Scientist: The starting design is an antibody Fv against a bacterial protein, a putative pterin-4-alpha-carbinolamine dehydratase.

The target sequence is: MATLTQEKCSACNKQSQPANAEEIAELKPQIPEWNLIEVEGEPRLQRTYAFKNFKEALAFTNQIGHLAEAEGHHPALLTEWGKVTVTWWTHTISALHRNDFIMAAKTDEIASSAN

The starting design is: VH: EVQLVESGGGLVQPGGSLRLSCAASGFTFRYAWMNWVRQAPGKGLEWVGEIDNKAADSTTHYAESVKGRFTISRDDSKNSLYLQMNSLKTEDTAVYYCARSQRVLPLDPNYKLKPAPWGQGTTVTVSS VL: DIVMTQTPLSLSVTPGQPASISCKSSQSLVTGNGYNILNWVLQKPGQSPQRLIYEASNRYSGVPDRFSGSGSGTDFTLKISRVEAEDVGVYYCMQDLEYLTFGQGTKLEIK

This is the structural model for those sequences.
Amino acid sequence: MATLTQEKCSACNKQSQPANAEEIAELKPQIPEWNLIEVEGEPRLQRTYAFKNFKEALAFTNQIGHLAEAEGHHPALLTEWGKVTVTWWTHTISALHRNDFIMAAKTDEIASSAN
Amino acid sequence: EVQLVESGGGLVQPGGSLRLSCAASGFTFRYAWMNWVRQAPGKGLEWVGEIDNKAADSTTHYAESVKGRFTISRDDSKNSLYLQMNSLKTEDTAVYYCARSQRVLPLDPNYKLKPAPWGQGTTVTVSS
Amino acid sequence: DIVMTQTPLSLSVTPGQPASISCKSSQSLVTGNGYNILNWVLQKPGQSPQRLIYEASNRYSGVPDRFSGSGSGTDFTLKISRVEAEDVGVYYCMQDLEYLTFGQGTKLEIK
Repeated sequence: MATLTQEKCSACNKQSQPANAEEIAELKPQIPEWNLIEVEGEPRLQRTYAFKNFKEALAFTNQIGHLAEAEGHHPALLTEWGKVTVTWWTHTISALHRNDFIMAAKTDEIASSAN
Repeated sequence: EVQLVESGGGLVQPGGSLRLSCAASGFTFRYAWMNWVRQAPGKGLEWVGEIDNKAADSTTHYAESVKGRFTISRDDSKNSLYLQMNSLKTEDTAVYYCARSQRVLPLDPNYKLKPAPWGQGTTVTVSS
Repeated sequence: DIVMTQTPLSLSVTPGQPASISCKSSQSLVTGNGYNILNWVLQKPGQSPQRLIYEASNRYSGVPDRFSGSGSGTDFTLKISRVEAEDVGVYYCMQDLEYLTFGQGTKLEIK
């Protein structure tokens, strides 16, 4: 968690290498609350956070949006009353990249610092 | 480790002013919702007010007993929370604590939240 | 504002015996998504407050399992199954649904 939260996202294009099985095995335990899911054959990292109301859910969503802009890597964000579902993956390679694990860890840091 | 350190307390006359500070470390301060809580001698805990984080526009809210007299502010570049107290009354005599709010509600029943610490407090005495 | 009322205001307990503290709120503490935003806090003599229970019944990390919280809506209870000497202090219930408000406190002593 601390190691990933200190990293910066790297530039990624169609030639970038996906995170391989060995890398995922090293990185996933650093973000244990994130689910590794598959949508139409593409792996994604997803986590849902709960809040007591929509105002706090929206504030969290905006913090992640600012993080995404600062890092140049962007998630799917679903904000509902009292919860936010965050999904990271790398569209240009249709797979997970180290960037997705970096962003998942930074997302957790936002949540824990608000707690 | 997470730390909160209050300072700026002291003896002040009724009608006077005082500014308290809370220095934060061990977490990313700009993401936190912060509170001031006070405790009069021999009494229970009383909420003074809160300030939202920047993503929530740093909006402030106050207990009725201090509204209009106290102002909460933050400086995220200095990891600091402030309480400006004006028109002080003897009933404002207390130890003042700063504390983080607990905002995220865990969904995983096996996960236990780590308790956010309170600061050690700073004493304000309002007396003739 | 949401008013929190604790009973009793003081307890004197023989070591090893149970203790129970009641907390009532003037309004329901249930969010629209079903969470009870009720916390229990302990202030040991000469110390800053420390967190014990969140969401009515969940222990914070490091809190012994002899502490348990229960209740919902407006009625909540903190129980200590076997009181130990280190448990002395003042217990507060605290709501965080709308700002923070505290009960009056319950002083726990060993007799």

How does the antibody sit on the target?

Colleague: Every structure and outcome here is a model's prediction, not a laboratory measurement. Residues are numbered sequentially along each chain, not by an antibody scheme.

The heavy chain's CDR-H3 lays Val104, Leu105 and Leu107 along the target's Thr48 to Lys52, a strand running into a loop. Heavy Arg103 and Asp52 form salt bridges with the target's helical Glu56 and Lys55, respectively, while CDR-H1 meets the helix near the target's C-terminus. The light chain gathers around target Ala50 to Lys52 and the loop holding Trp81 and Gly82. Each mutant is compared with the parent sequence, meaning the best design so far.

Scientist: Take heavy p.Leu105Ile. The leucine rests against target Ala50, Phe51 and Lys52 and shares a backbone hydrogen bond with Ala50. Where does this mutant land relative to the parent sequence?

Colleague: On par in the predictions, so the leucine stays. Isoleucine keeps the hydrogen bond and the packing on target Ala50 and Phe51 but loses Lys52, while heavy Arg100 gains contact with target Ser113. A hydrophobic side chain of the same size seems to serve about equally well.

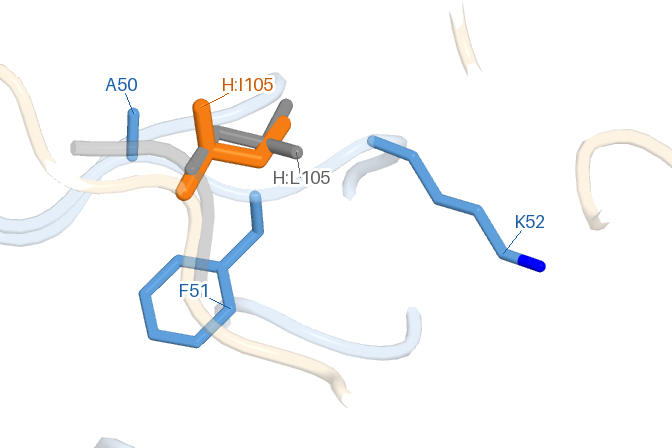
Heavy p.Leu105Ile is shown with the old side chain in gray, the new one in orange, and target Ala50, Phe51 and Lys52 in blue. Here and below, any dashes link polar atoms that lie close in one sampled model; the description keeps to bonds found in a majority of the models.

Scientist: In CDR-H1, heavy Trp33 only grazes target Ala59 and Ala114. Should p.Trp33Gln be avoided?

Colleague: Yes, predicted binding drops. The mutant has no reliable placement, so its contacts are unknown. Since the tryptophan touches the target so lightly, its large ring may matter more for supporting the antibody's own loops.

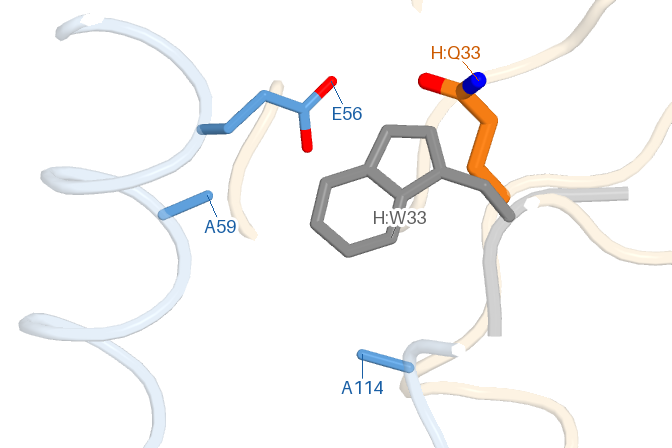
Heavy p.Trp33Gln is shown with target Glu56, Ala59 and Ala114.

Scientist: Heavy Val104 nestles against target Tyr49, Phe51, Ala111 and Asn115, and its backbone hydrogen-bonds to Asn115. Does p.Val104Ile improve binding, or is it a liability?

Colleague: Neither; it is predicted to be neutral, and valine stays. Isoleucine keeps those contacts except the one with target Tyr49. The site apparently tolerates an extra carbon without rewarding it.

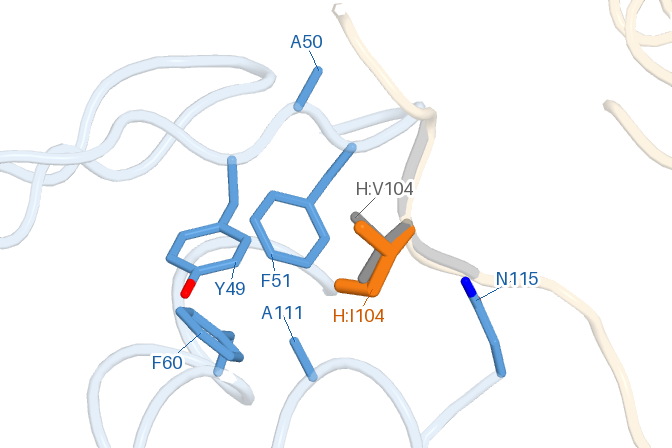
Heavy p.Val104Ile is shown among target Tyr49, Ala50, Phe51, Phe60, Ala111 and Asn115.

Scientist: Consider heavy p.Asn53His together with light p.Asn33Tyr. Heavy Asn53, in CDR-H2, brushes target Ala59 and Gln63. Light Asn33, in CDR-L1, hydrogen-bonds to the backbone of target Phe51 and Gly82 and leans on Trp81. Where does the pair land?

Colleague: About level with the parent sequence in the predictions, so neither replacement is kept. The histidine packs against target Ala59 and Gln63 and hydrogen-bonds to Gln63. The tyrosine trades the old hydrogen bonds for one to the backbone of target Trp81, and lies against Trp81, Gly82 and Lys83.

Nearby, heavy Tyr31 gains a backbone hydrogen bond to target Gln63, heavy Ala55 shifts from target Ala59 to Asn62, and heavy Leu113 meets target Asn115. Gains and losses may cancel, or both replacements may matter little.

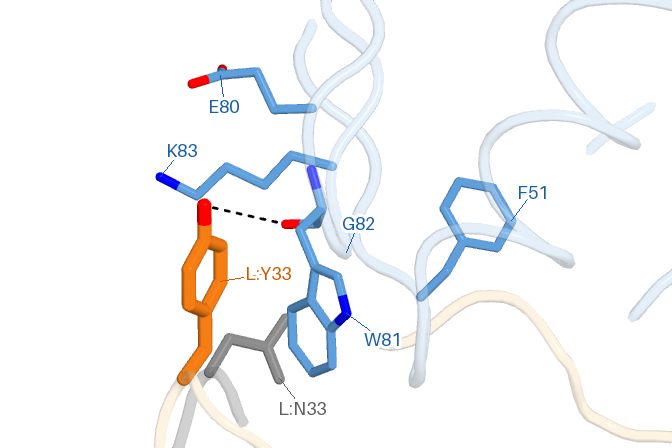
Light p.Asn33Tyr is shown with target Phe51 and Glu80 through Lys83.

Scientist: Back to heavy Leu105, with its packing on target Ala50 to Lys52 and its backbone bond to Ala50. Should p.Leu105Asp be avoided?

Colleague: Yes, predicted binding drops sharply, and no trustworthy bound structure emerges. Burying a carboxylate beside target Ala50 and Phe51 would mean stripping away its water at considerable cost. Together with the tolerance for isoleucine, this suggests the position needs a hydrophobic side chain.

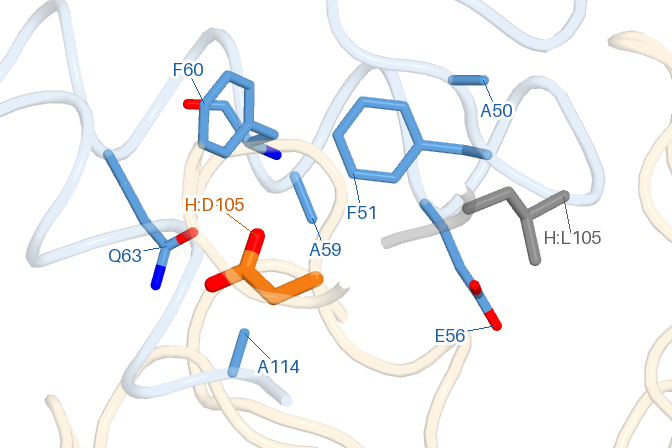
Heavy p.Leu105Asp is laid onto the parent sequence's pose, with target residues including Ala50, Phe51, Glu56 and Phe60.

Scientist: Another mutant combines heavy p.Tyr31Thr and heavy p.Gln102Pro. The tyrosine lies on target Ile110 and Ser113, and the glutamine touches target Asn115 and hydrogen-bonds to its backbone. Does the pair improve binding, or is it a liability?

Colleague: It is a predicted liability, and the complex is too uncertain to give new contacts. Threonine offers less packing surface, while proline removes the amide side chain and constrains CDR-H3. Either or both could be responsible.

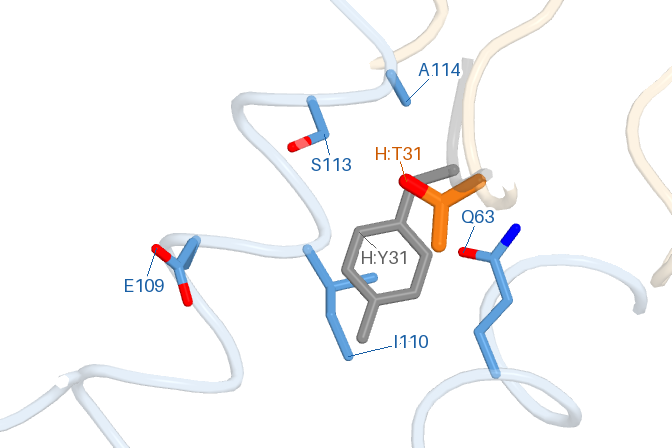
Heavy p.Tyr31Thr is shown with target Gln63, Glu109, Ile110, Ser113 and Ala114.

Scientist: Heavy Ala32, in CDR-H1, just reaches target Ser113 and Ala114. Where does p.Ala32Ser land relative to the parent sequence?

Colleague: Below it, as computed, with no dependable picture of the complex. The added hydroxyl may sit poorly in a tight space, but the alanine's faint contacts don't explain the loss.

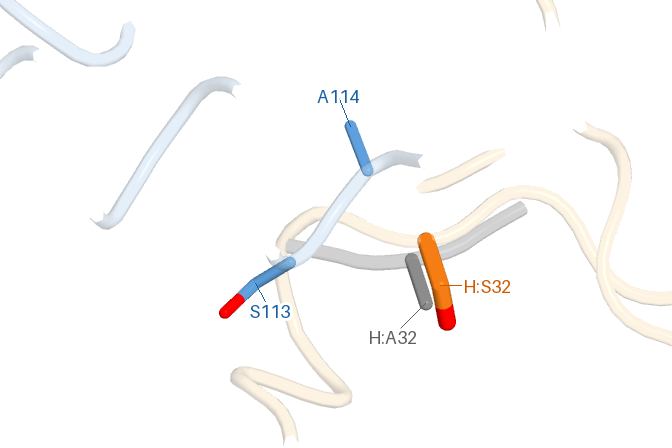
Heavy p.Ala32Ser is laid onto the parent sequence's pose beside target Ser113 and Ala114.

Scientist: Return to heavy Val104, set among target Tyr49, Phe51, Ala111 and Asn115. Should p.Val104Phe be avoided?

Colleague: Yes, binding is expected to fall. Where the ring would settle is unclear. Since valine and isoleucine both fit, phenylalanine is probably too bulky or the wrong shape, despite being hydrophobic.

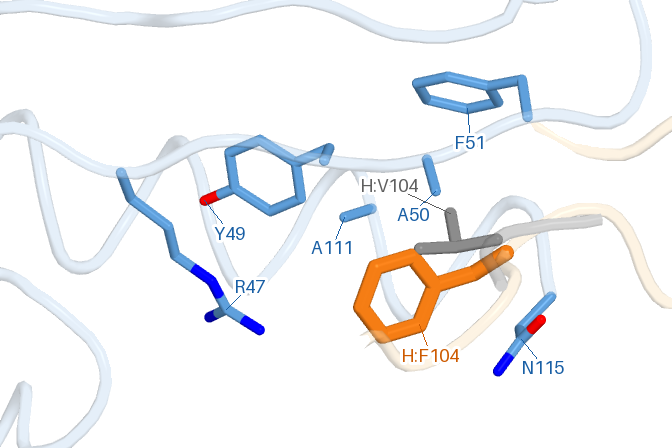
Heavy p.Val104Phe is shown among target Arg47, Tyr49, Ala50, Phe51, Ala111 and Asn115.

Scientist: Heavy Ser101, in CDR-H3, makes only glancing contact with target Ala114 and Asn115. Does p.Ser101Asp help binding, or is it a liability?

Colleague: The prediction makes it a liability, and leaves the binding geometry unresolved. A larger, charged side chain might disturb the loop that presents heavy Arg103 to Leu105, though that is conjecture.

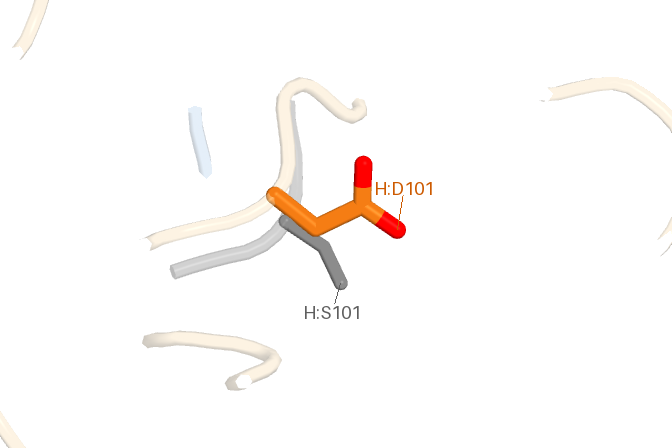
Heavy p.Ser101Asp is shown with no target residue close enough to draw.

Scientist: Heavy p.Val104Glu again replaces the valine that touches target Tyr49, Phe51, Ala111 and Asn115. Where does this mutant land?

Colleague: Below the parent sequence in predicted binding, and without a reliable placement. A charge probably suits this largely nonpolar site poorly. The replacements here together point to a modest, branched aliphatic side chain. The parent sequence is still the starting design.

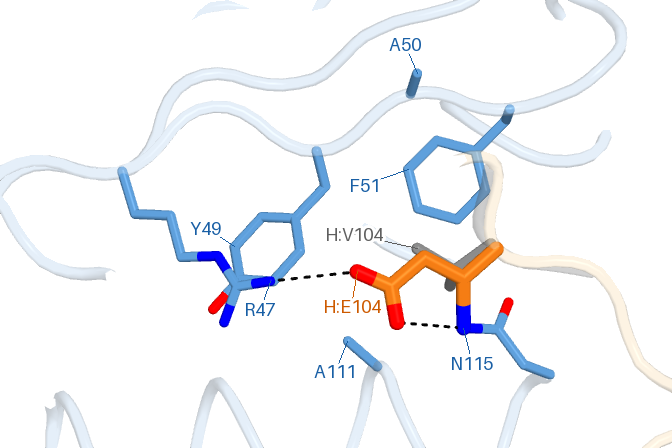
Heavy p.Val104Glu is shown among target Arg47, Tyr49, Ala50, Phe51, Ala111 and Asn115.

Scientist: Heavy Lys54, in CDR-H2, has no consistent contact with the target. Should p.Lys54Glu be avoided?

Colleague: No, it boosts predicted binding and joins the parent sequence. The glutamate has no lasting target contact either, so contacts don't explain the gain. Reversing the charge might improve longer-range electrostatics or the loop's preferred shape.

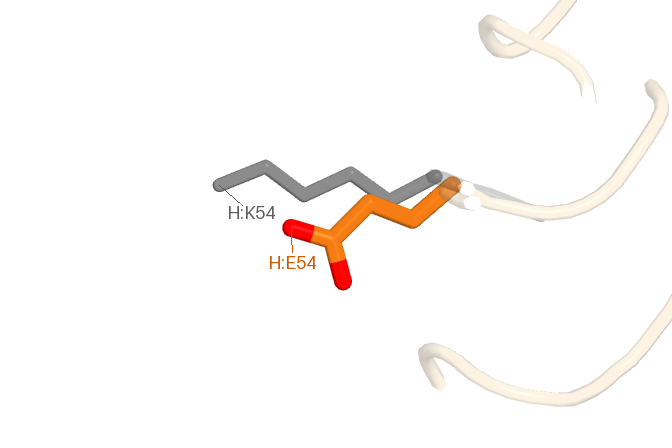
Heavy p.Lys54Glu is shown with no target residue near enough to draw.

Scientist: Light Asp96, in CDR-L3, holds target Lys52 through a salt bridge and a backbone hydrogen bond. Does p.Asp96Asn improve binding, or is it a liability?

Colleague: It improves modelled binding and is carried forward. Asparagine keeps the backbone hydrogen bond but gives up the salt bridge, and heavy Val104 loses its packing against target Asn115. A salt bridge does not always repay the cost of taking charges out of water, so a neutral residue of similar shape may be cheaper to bury here.

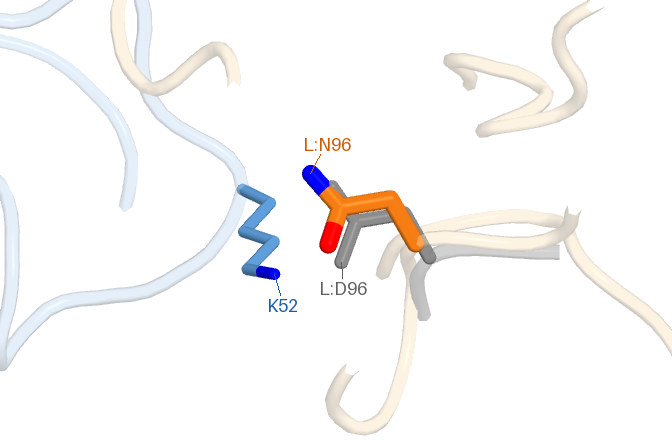
Light p.Asp96Asn is shown beside target Lys52.

Scientist: Light Tyr35, in CDR-L1, rests on target Ala50. Where does p.Tyr35Phe land relative to the parent sequence?

Colleague: Above it in the predictions, so phenylalanine is kept. The ring still rests on target Ala50, and no change in contacts accounts for the gain. Perhaps the hydroxyl lacks a good partner, making a plain ring a better match for that small nonpolar side chain.

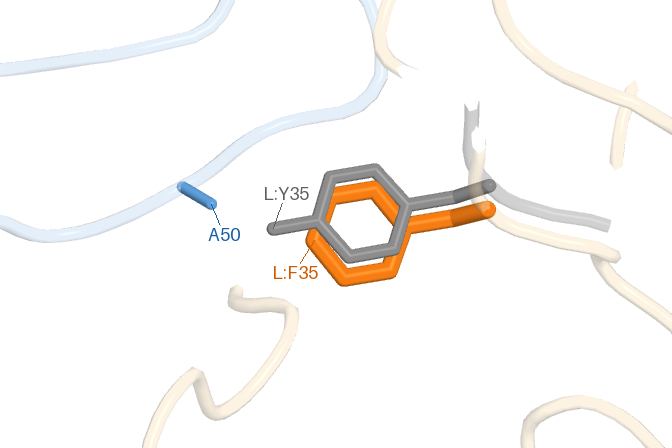
Light p.Tyr35Phe is shown beside target Ala50.

Scientist: Light position 96 is now asparagine, with its backbone bonded to target Lys52. Should p.Asn96Ser be avoided?

Colleague: Yes, computed binding falls steeply, so asparagine stays. The mutant cannot be placed with confidence. Serine has the same backbone, so that hydrogen bond alone is unlikely to be enough. Both aspartate and asparagine may fill space or support CDR-L3 in a way the shorter serine cannot.

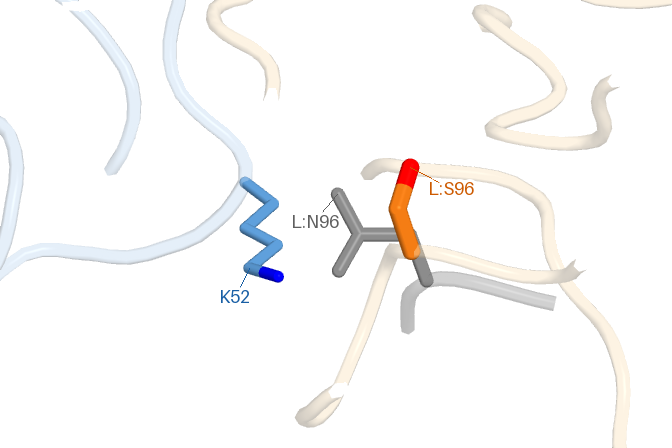
Light p.Asn96Ser is laid onto the parent sequence's pose beside target Lys52.

Scientist: Take heavy p.Ala55Gly with heavy p.Tyr111Phe. The alanine, in CDR-H2, sits against target Ala59 and Gln63, and the tyrosine, in CDR-H3, against target Glu33. Does the pair improve binding, or is it a liability?

Colleague: It improves predicted binding, and both replacements are kept. The glycine's backbone hydrogen-bonds to target Asn62 and Gln63, while the phenylalanine only skims target Glu33. Heavy Glu54 now hydrogen-bonds to target Gln63, heavy Tyr31 reaches target Glu109, and light Ile37 meets target Lys52. Heavy Arg100 loses its bond to the backbone of target Ser112.

Glycine's small size and flexibility may let CDR-H2 settle closer to the helix, but neither replacement appears alone, so neither can take the credit.

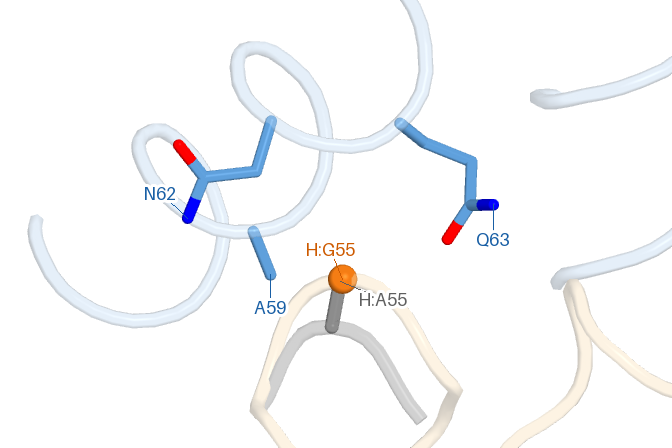
Heavy p.Ala55Gly is shown with target Ala59, Asn62 and Gln63.

Scientist: Which design ranks highest overall?

Colleague: The one carrying heavy p.Lys54Glu, p.Ala55Gly and p.Tyr111Phe with light p.Tyr35Phe and p.Asp96Asn. It ranks far above the start in the predictions, and its interface is modelled with confidence.

Its sequence is: VH: EVQLVESGGGLVQPGGSLRLSCAASGFTFRYAWMNWVRQAPGKGLEWVGEIDNEGADSTTHYAESVKGRFTISRDDSKNSLYLQMNSLKTEDTAVYYCARSQRVLPLDPNFKLKPAPWGQGTTVTVSS VL: DIVMTQTPLSLSVTPGQPASISCKSSQSLVTGNGFNILNWVLQKPGQSPQRLIYEASNRYSGVPDRFSGSGSGTDFTLKISRVEAEDVGVYYCMQNLEYLTFGQGTKLEIK

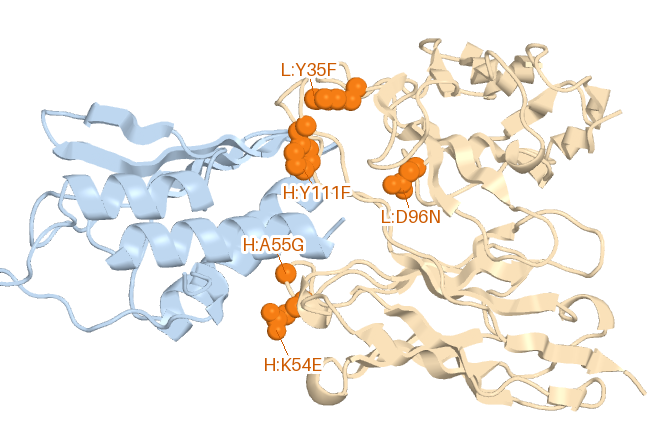
The whole final complex is shown with the target in pale blue, the antibody in pale orange, and side chains that differ from the start as orange spheres.

Scientist: So what does this target want from a binder?

Colleague: The predictions favor a hydrophobic center over target Thr48 to Phe51: valine or isoleucine at heavy 104, leucine or isoleucine at heavy 105 with its backbone bonded to target Ala50, and phenylalanine at light 35. Beside target Lys52, they prefer asparagine at light 96 to aspartate, and strongly to serine. Near target Asn62 and Gln63, they favor heavy Glu54 and Gly55, the glycine judged only alongside heavy Phe111.

Polar contacts surround that center: heavy Asp52 with target Lys55, heavy Arg103 with target Glu56, and heavy Thr28 with target Glu109. These appear in both the starting and final models, though no mutant tests them.

The predictions argue against negative charge at heavy 101, 104 and especially 105, and against a bulky ring at heavy 104. They also disfavor combining threonine at heavy 31 with proline at heavy 102. Finally, they favor keeping heavy Ala32, Trp33 and Ser101, where even residues that hardly reach the target at the start are costly to replace.